Substitutions in a nanobody directed at ribosome-binding factor A

The target was ribosome-binding factor A from Gammaproteobacteria.

Target sequence: MKMSKTIKKLNDRLVIAVEKLAVQAKEELPGFARLEHSVKFDLFPGSLLVSCYFETHDDLDKAKSSEKKYQKKLHNMLMKQGILLKEPTHNLKFYVQPKTEQSA

Starting nanobody (both chains numbered sequentially): QVQLQESGGGLVQPGGSLRLSCAASGSISNIISMGWYRQAPGKQREQVATITRNGSGNYADSVKGRFTISRDNAKNTVYLQMNSLKPEDTAVYYCNALQLRPGKFTTDSWGQGTQVTVSS

Modelled complex:
Amino acid sequence: MKMSKTIKKLNDRLVIAVEKLAVQAKEELPGFARLEHSVKFDLFPGSLLVSCYFETHDDLDKAKSSEKKYQKKLHNMLMKQGILLKEPTHNLKFYVQPKTEQSA
Amino acid sequence: QVQLQESGGGLVQPGGSLRLSCAASGSISNIISMGWYRQAPGKQREQVATITRNGSGNYADSVKGRFTISRDNAKNTVYLQMNSLKPEDTAVYYCNALQLRPGKFTTDSWGQGTQVTVSS
Repeated sequence: MKMSKTIKKLNDRLVIAVEKLAVQAKEELPGFARLEHSVKFDLFPGSLLVSCYFETHDDLDKAKSSEKKYQKKLHNMLMKQGILLKEPTHNLKFYVQPKTEQSA
Repeated sequence: QVQLQESGGGLVQPGGSLRLSCAASGSISNIISMGWYRQAPGKQREQVATITRNGSGNYADSVKGRFTISRDNAKNTVYLQMNSLKPEDTAVYYCNALQLRPGKFTTDSWGQGTQVTVSS
């Protein structure tokens, strides 16, 4: 289904925040592999899930102390775009990248 | 899906300058950040400088004040002006492009690398 004009504007603002966060994670977090996000706009903003993936368990262990920092960063970046998260700790989590190179 | 062509590396004396260029082609509309990383022998690849599509730059502490990243949007090219070069800057410099794919995940593209050697 195509986005409405209103949803597209909201998505554009969301993406600004997600892009900034992805760039910072890549720069700051050793072992950072990639970032994903998903959203359902009929349940926005609570439906936003940002997942930061790390190459190894050791990388994740070292990065874990920054998870709250990144939850706060996401919250602040979205607020600058006019989007207010109600429970920011639920919208961003750190994970080990699944061993799915062979998965299609 | 993004091809990166680097140029501008070489041999330079300490205190000298070089300008690296990286031209992006292919599926470039999804690029959210471009930049430079470097890897010296026996060391891990490290971030040198990045620039977002809005023009915001970020630099490693070791190069602040000496290196400047810039972007020519018309040419889809980023530049790294490297001034006051030191032997410690000797490394292979890799261009990187970070994409946010339509499936809402990031991917990296890397150039082939260009050697910068600062001989004392």

All structures and binding changes described here were predicted by computation, and none was observed in an experiment.

Round 1. T50A and K104I, made in the starting nanobody, were expected to hurt binding. In CDR2, T50 had hydrogen-bonded to and packed against target E27, while K104 in CDR3 had rested on target H37 and paired with it backbone to backbone. The variant could not be placed reliably on the target. Alanine lacks the hydroxyl that suits a glutamate partner, a plausible cost, although the two effects were not separated. The starting design remained the current lead.

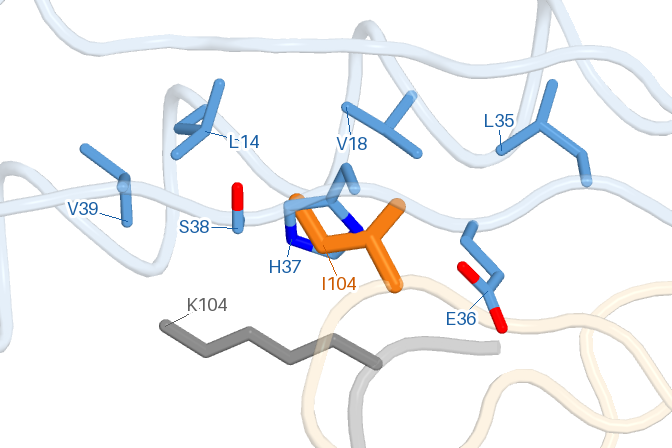
K104I near target E36, H37 and S38, with the variant laid onto the earlier pose; the old side chain is gray, the new one orange and target residues blue. The close-ups each come from a single predicted structure, whose polar contacts are dashed; some don't hold up in repeat predictions, and the text doesn't count them.

Round 2. The CDR3 substitutions F105Y and T107A were expected to help, and the variant became the current lead. Y105 packed against target E36 as the phenylalanine had, keeping the aromatic ring and adding a hydroxyl. Neither threonine nor alanine at binder position 107 made a persistent contact, so the contacts did not explain the gain.

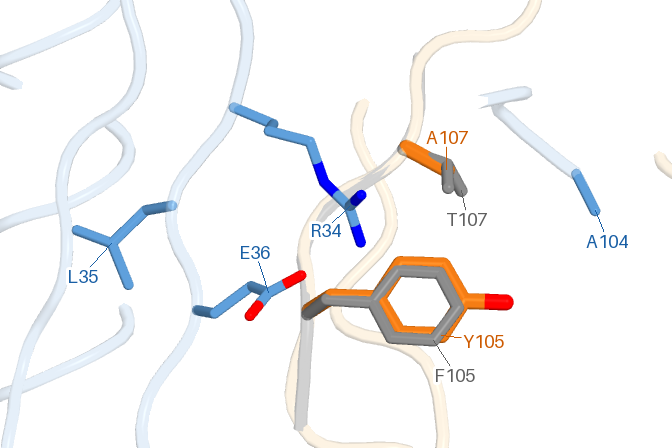
F105Y and T107A beside target R34, L35 and E36.

Round 3. I32L in CDR1 and T52E in CDR2 were expected to hurt binding greatly. I32 had lain against target E19 and V23, and T52 had only grazed V23. No dependable binding mode emerged. Glutamate introduced a negative charge near a helix already bearing target E19 and E27, suggesting repulsion, though leucine's different branching may also have mattered.

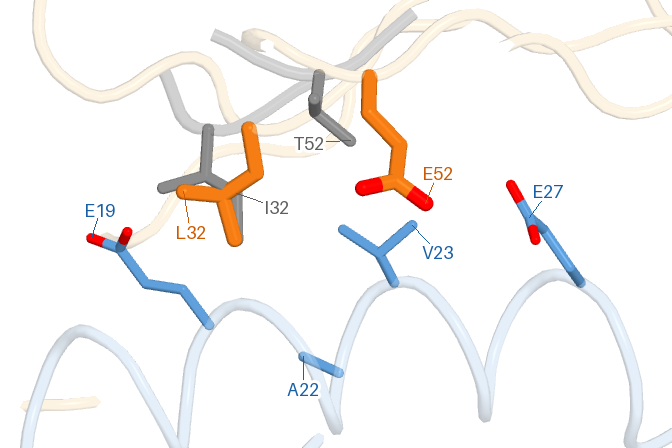
I32L and T52E with target E19, A22, V23 and E27.

Round 4. With T50N, Q99S, K104T and A107E, the expected effect was to hurt binding. T50 had supplied a hydrogen bond to target E27 and K104 had paired with target H37, whereas Q99 and A107 had no lasting partners. The variant's position was uncertain. Asparagine can also donate a hydrogen bond, but its different reach may not have suited E27.

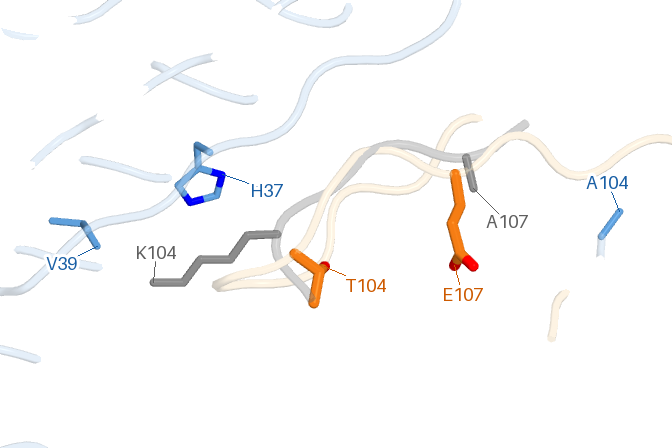
K104T and A107E near target H37 and V39.

Round 5. Q99Y and K104L, both in CDR3, were expected to hurt severely. Q99 had made no regular contact, and K104 had lain along target H37. Leucine retains the backbone groups that paired with H37, so the side-chain change need not have broken that bond. With no reliable model of the complex, the decline went unexplained.

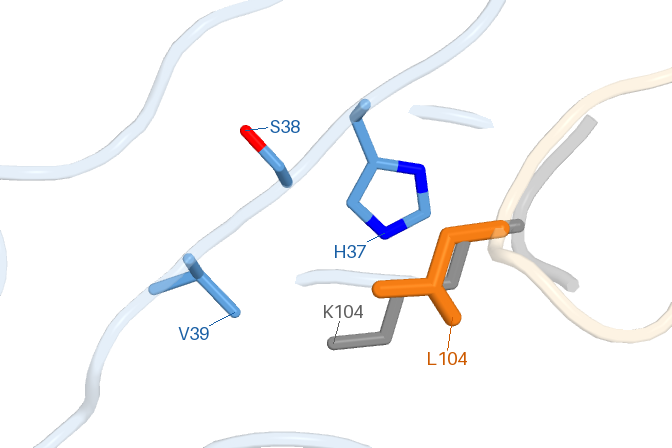
K104L alongside target H37, S38 and V39.

Round 6. N96V, L100Y, A107H and D108N were expected neither to help nor to hurt. The nanobody adopted a different pose. V96 lacked the asparagine's faint contact with target K26, and position 100 exchanged target H37 for the N-terminal M1, K2 and M3. H107, at a previously unengaged position, hydrogen-bonded to target E36 and packed on it and S38. Neutral N108 gave up the aspartate's salt bridge to K26 and hydrogen-bonded to target N11 and H37. The new contacts apparently only offset the old, and the current lead was retained.

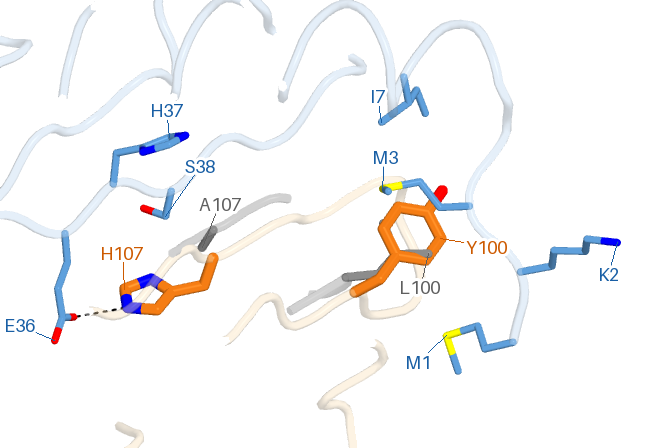
L100Y and A107H with target M1, K2, M3, E36 and S38, the old binder laid onto the new pose.

Round 7. I32V with K104I left expected binding about the same. The shorter V32 kept its contact with target E19 but no longer reached V23, and position 104 moved from target H37 to E36 as the pose shifted. Binder Y37 and N96 gained hydrogen bonds to target K26, the former through the lysine's backbone, and T50 gained packing on target E27. In exchange, Y105 left target E36 and T106 lost its hydrogen bonds to target L35. Gains on the helix seemed to balance losses on the strand, and the pair was not adopted.

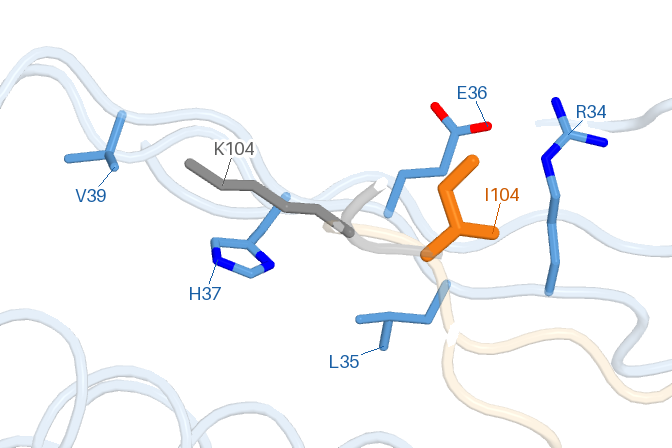
K104I with target R34, L35, E36 and H37.

Round 8. I32V, L100V, K104I and A107G together were expected to hurt substantially. In the current lead, I32 touched target E19 and V23, and L100 and K104 both touched target H37. The variant had no well-defined placement. Because I32V and K104I alone had been neutral, the comparison implicated L100V, A107G or both. Valine shortens the side chain at 100, and glycine may have loosened the loop at 107, although the alanine there had no stable contact.

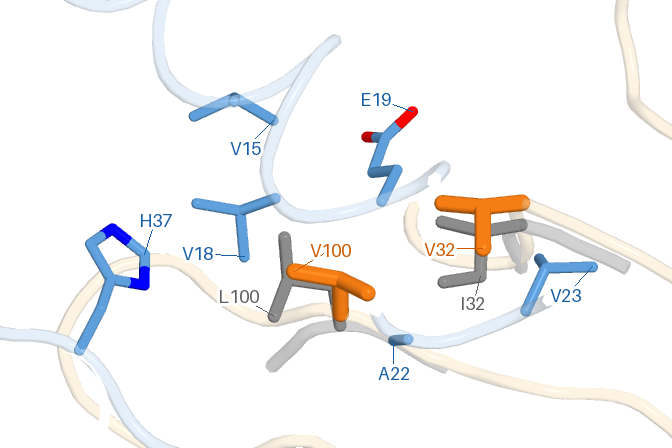
I32V and L100V with target V15, E19, V23 and H37.

Round 9. For N58L and Y105L, the expectation was that they would hurt considerably. N58 in CDR2 had packed against target E27, and Y105 against target E36. The new complex could not be modelled with confidence. Both substitutions put a purely aliphatic side chain beside a glutamate, and losing the polar amide or the flat aromatic ring could have been responsible.

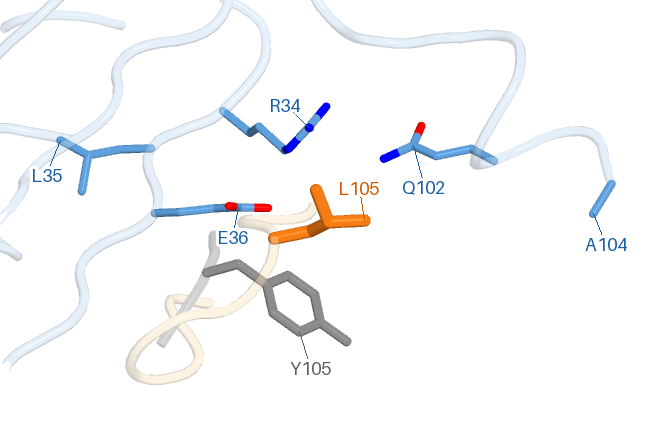
Y105L next to target R34, L35 and E36.

Round 10. T50E, L98D, Y105V and T106I were expected to hurt markedly, and no trustworthy pose was found. Glutamate replaced a hydrogen-bond donor to target E27 with a like charge. Aspartate put a charge where L98 had covered target V23 and K26. Valine removed the ring that lay on target E36, and isoleucine removed the hydroxyl from T106, which had hydrogen-bonded to the backbone of target L35. Any of these could have contributed.

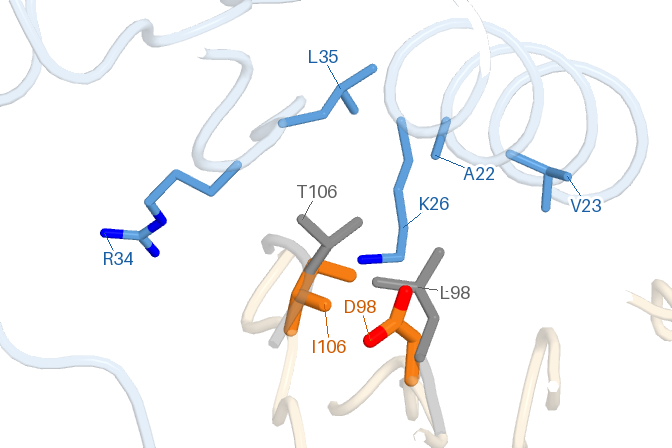
L98D and T106I with target V23, K26, R34 and L35, the variant laid onto the earlier pose.

Round 11. T50R, N58R, N96Y and L98Y were expected to hurt binding badly. T50 and N58 had met target E27, N96 had brushed target K26, and L98 had packed on target V23 and K26. The variant's orientation remained unresolved. Although arginine complements glutamate in charge, all four replacements were larger, and they may have crowded the helix face.

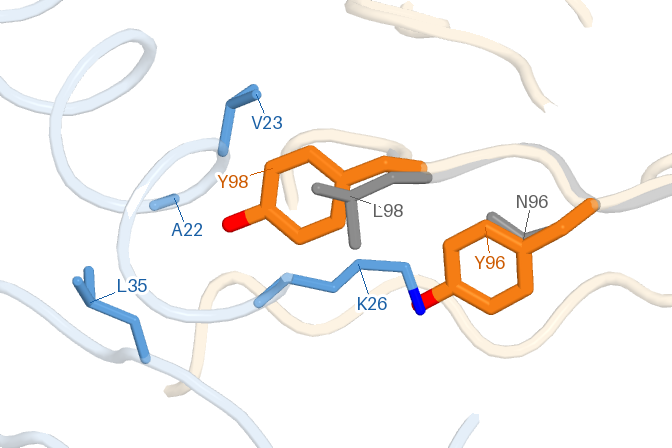
L98Y and N96Y with target A22, V23 and K26, the variant laid onto the earlier pose.

Round 12. I32V, P102G, K104I and T106S were expected to help greatly, and this variant became the current lead. The pose shifted. V32 retained target E19 but not V23, and I104 left target H37 to pack on R34 and E36. S106 only skimmed target A33 and R34, giving up the threonine's hydrogen bonds to L35, while position 102 remained without a steady contact. Y105 moved from target E36 to pack on E19, A22 and L35, hydrogen-bonding to E19 and pairing with the L35 backbone. A107 now paired with the backbone of target A33 and packed on K26 and F32. Binder Y37 and N96 gained hydrogen bonds to K26 and T50 packed on target E27, although D108 lost its salt bridge to K26. Since I32V and K104I had been neutral in round 7, adding P102G and T106S made the difference, perhaps because a more flexible CDR3 could settle along the strand in a new register.

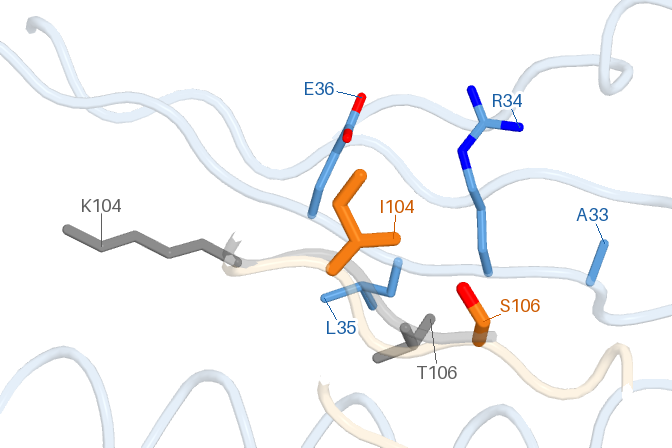
K104I and T106S with target A33, R34, L35 and E36, the old binder laid onto the new pose.

Round 13. T50N and S106P were expected to hurt sharply. T50 had bonded to and packed on target E27, whereas S106 had only lightly touched target A33 and R34. No convincing pose resulted. Serine 106 sat between two residues paired with the target strand, so proline may have distorted that stretch of backbone; the loss of T50 was another candidate.

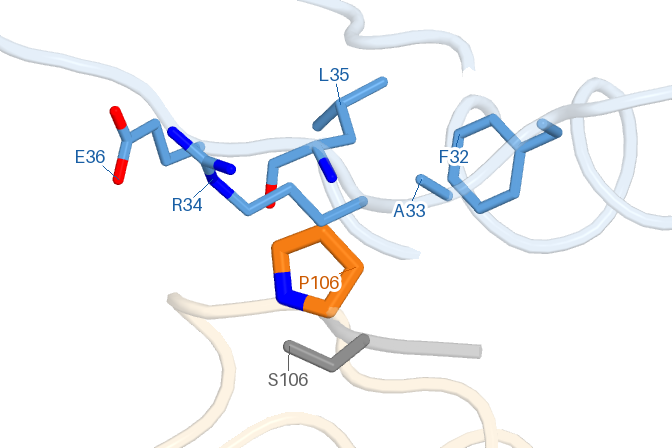
S106P beside target A33, R34 and L35, the variant laid onto the earlier pose.

Round 14. The combination of T50P, N58D, L98F and Y105D was expected to hurt heavily, and its binding mode was indeterminate. Proline removed the hydroxyl bonded to target E27, and D58 brought a like charge toward that same glutamate. Phenylalanine added bulk where L98 had fitted against target A22 and V23. D105 could probably neither cover target A22 and L35 as tyrosine had nor replace its hydrogen bond to target E19.

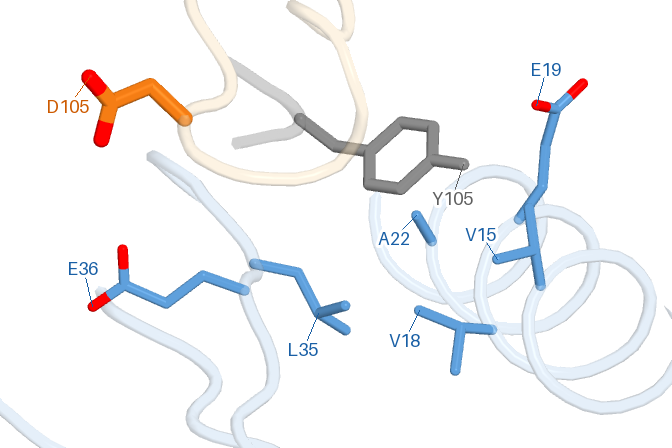
Y105D with target V18, E19, A22 and L35, the variant laid onto the earlier pose.

Round 15. V32W, T50N, S106W and A107F were expected to hurt to a large degree. V32 had rested on target E19, T50 on E27, and S106 loosely on A33 and R34, while A107 had nestled against target K26 and F32. No placement was well supported. Large aromatic rings at small-residue positions may have held the nanobody away from the target, but the accompanying T50N confounded that reading.

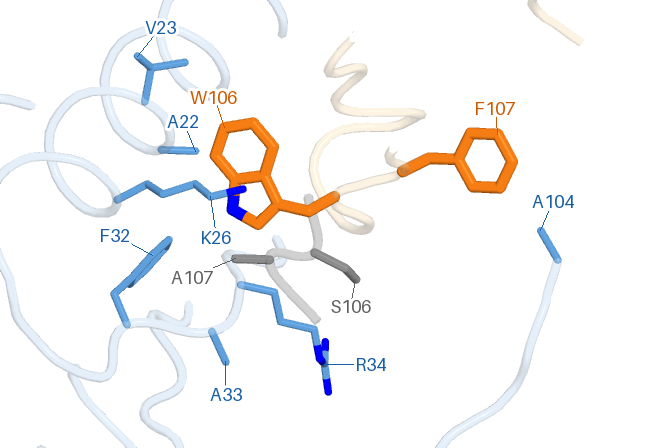
S106W and A107F with target K26, F32, A33 and R34.

Round 16. T50D, N96S, L98M and Y105N were expected to hurt strongly, again leaving the pose uncertain. Aspartate stood to repel target E27, which T50 had hydrogen-bonded, and serine may have been too short to preserve N96's bond to target K26. Methionine kept hydrophobic character but changed the shape presented to target A22 and V23. Asparagine lacked the ring with which Y105 had spanned target E19, A22 and L35.

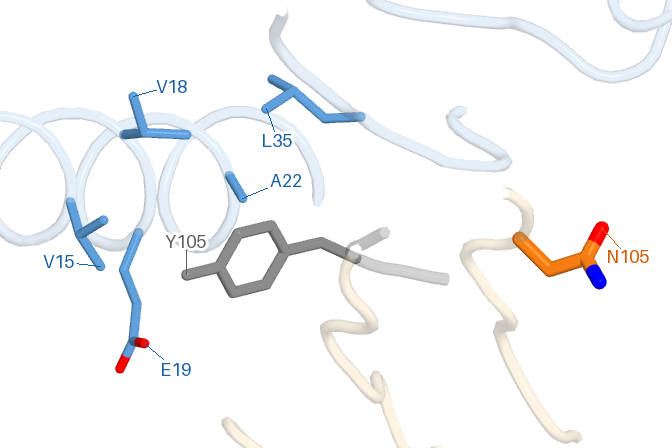
Y105N with target E19, A22 and L35, the variant laid onto the earlier pose.

Round 17. In CDR2, T50I and T52F were expected to hurt a great deal. Isoleucine kept threonine's branching but not the hydroxyl that had bonded to target E27, and phenylalanine greatly enlarged a residue that had just reached target V23. A lost hydrogen bond or crowding could account for the result, but no credible structure was available to distinguish them.

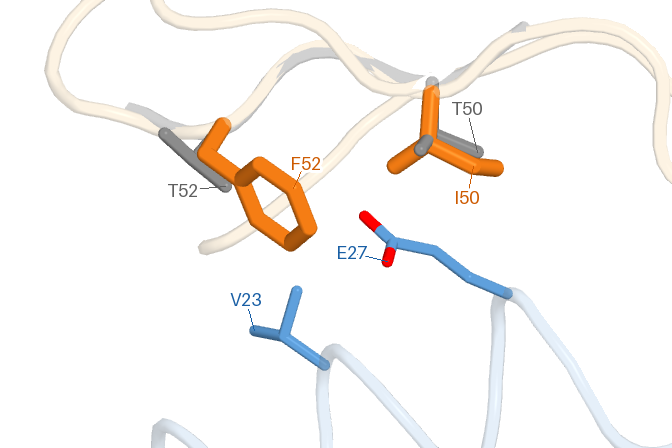
T52F and T50I facing target V23 and E27, the variant laid onto the earlier pose.

Round 18. N58T and Y105E were also expected to hurt severely, with no secure placement of the nanobody. N58 had packed on target E27, which the shorter threonine might not reach. Glutamate at 105 replaced a ring lying on target A22 and L35 and a hydrogen-bond donor to target E19, so poorer packing and charge repulsion were both plausible.

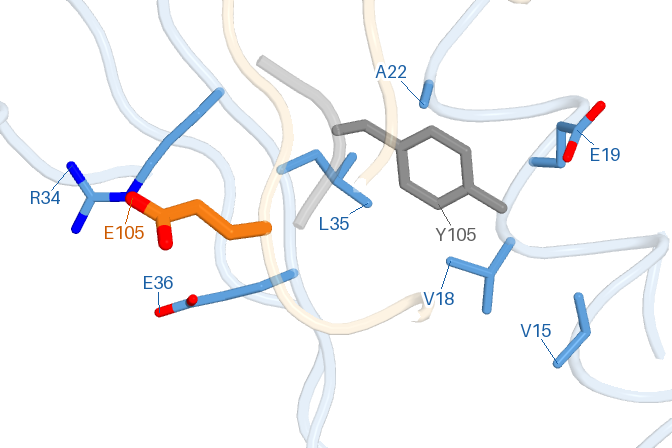
Y105E with target E19, A22 and L35, the variant laid onto the earlier pose.

Round 19. L98R and S106N were expected to hurt binding substantially. L98 had covered target A22 and V23, and S106 had made only glancing contact with target A33 and R34. The variant's contacts could not be assigned. Arginine probably suited that nonpolar patch poorly, especially with target K26 nearby, though the larger asparagine may have contributed.

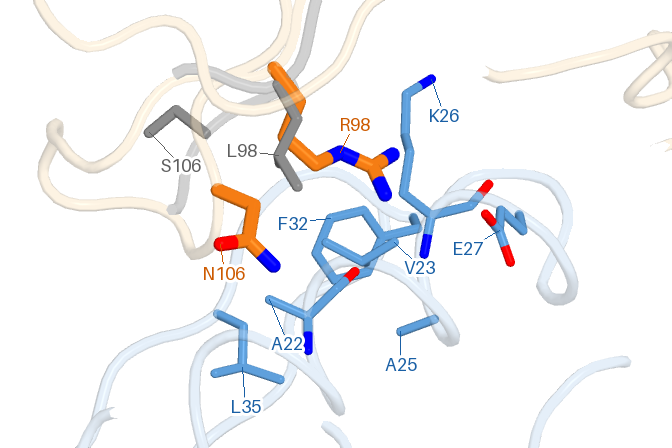
L98R and S106N with target A22, V23, K26 and L35, the variant laid onto the earlier pose.

The best design overall came from round 12. It carried F105Y and T107A from round 2, together with I32V, P102G, K104I and T106S. It was predicted to bind far better than the starting nanobody, with a confidently modelled interface.

Final sequence: QVQLQESGGGLVQPGGSLRLSCAASGSISNIVSMGWYRQAPGKQREQVATITRNGSGNYADSVKGRFTISRDNAKNTVYLQMNSLKPEDTAVYYCNALQLRGGIYSADSWGQGTQVTVSS

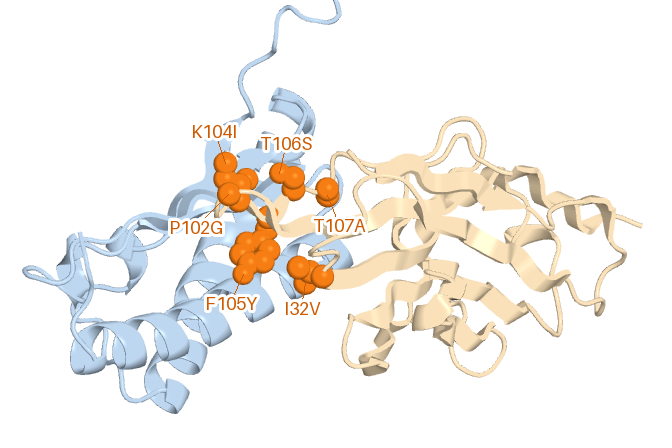
The final complex, with the target pale blue, the binder pale orange and side chains differing from the start shown as orange spheres.

The predictions favored a binder that gripped the target helix from E19 to E27 while pairing CDR3 with the strand at A33 and L35. On the helix, they favored a small hydroxyl-bearing residue, T50, at target E27, flanked by binder Q47 and N58. Target E19 took a salt bridge from R53 and packing from V32, target K26 took hydrogen bonds from the neutral Y37 and N96, and the nonpolar A22 and V23 took the aliphatic L98. Framework Q44 added packing on target P30. Along the strand, the predictions favored hydrophobic I104 over target R34 and E36, aromatic Y105 bridging E19, A22 and L35, and compact A107 against K26 and F32, in a loop containing G102 and S106.

The predictions disfavored acidic side chains facing target E19 or E27, charge or extra bulk at binder position 98, nonaromatic residues at 105, and proline or large rings in the strand-pairing stretch at 106 and 107. Every variant that replaced T50 was also expected to bind worse. Because substitutions were always made in combination, these preferences for individual positions remained inferences.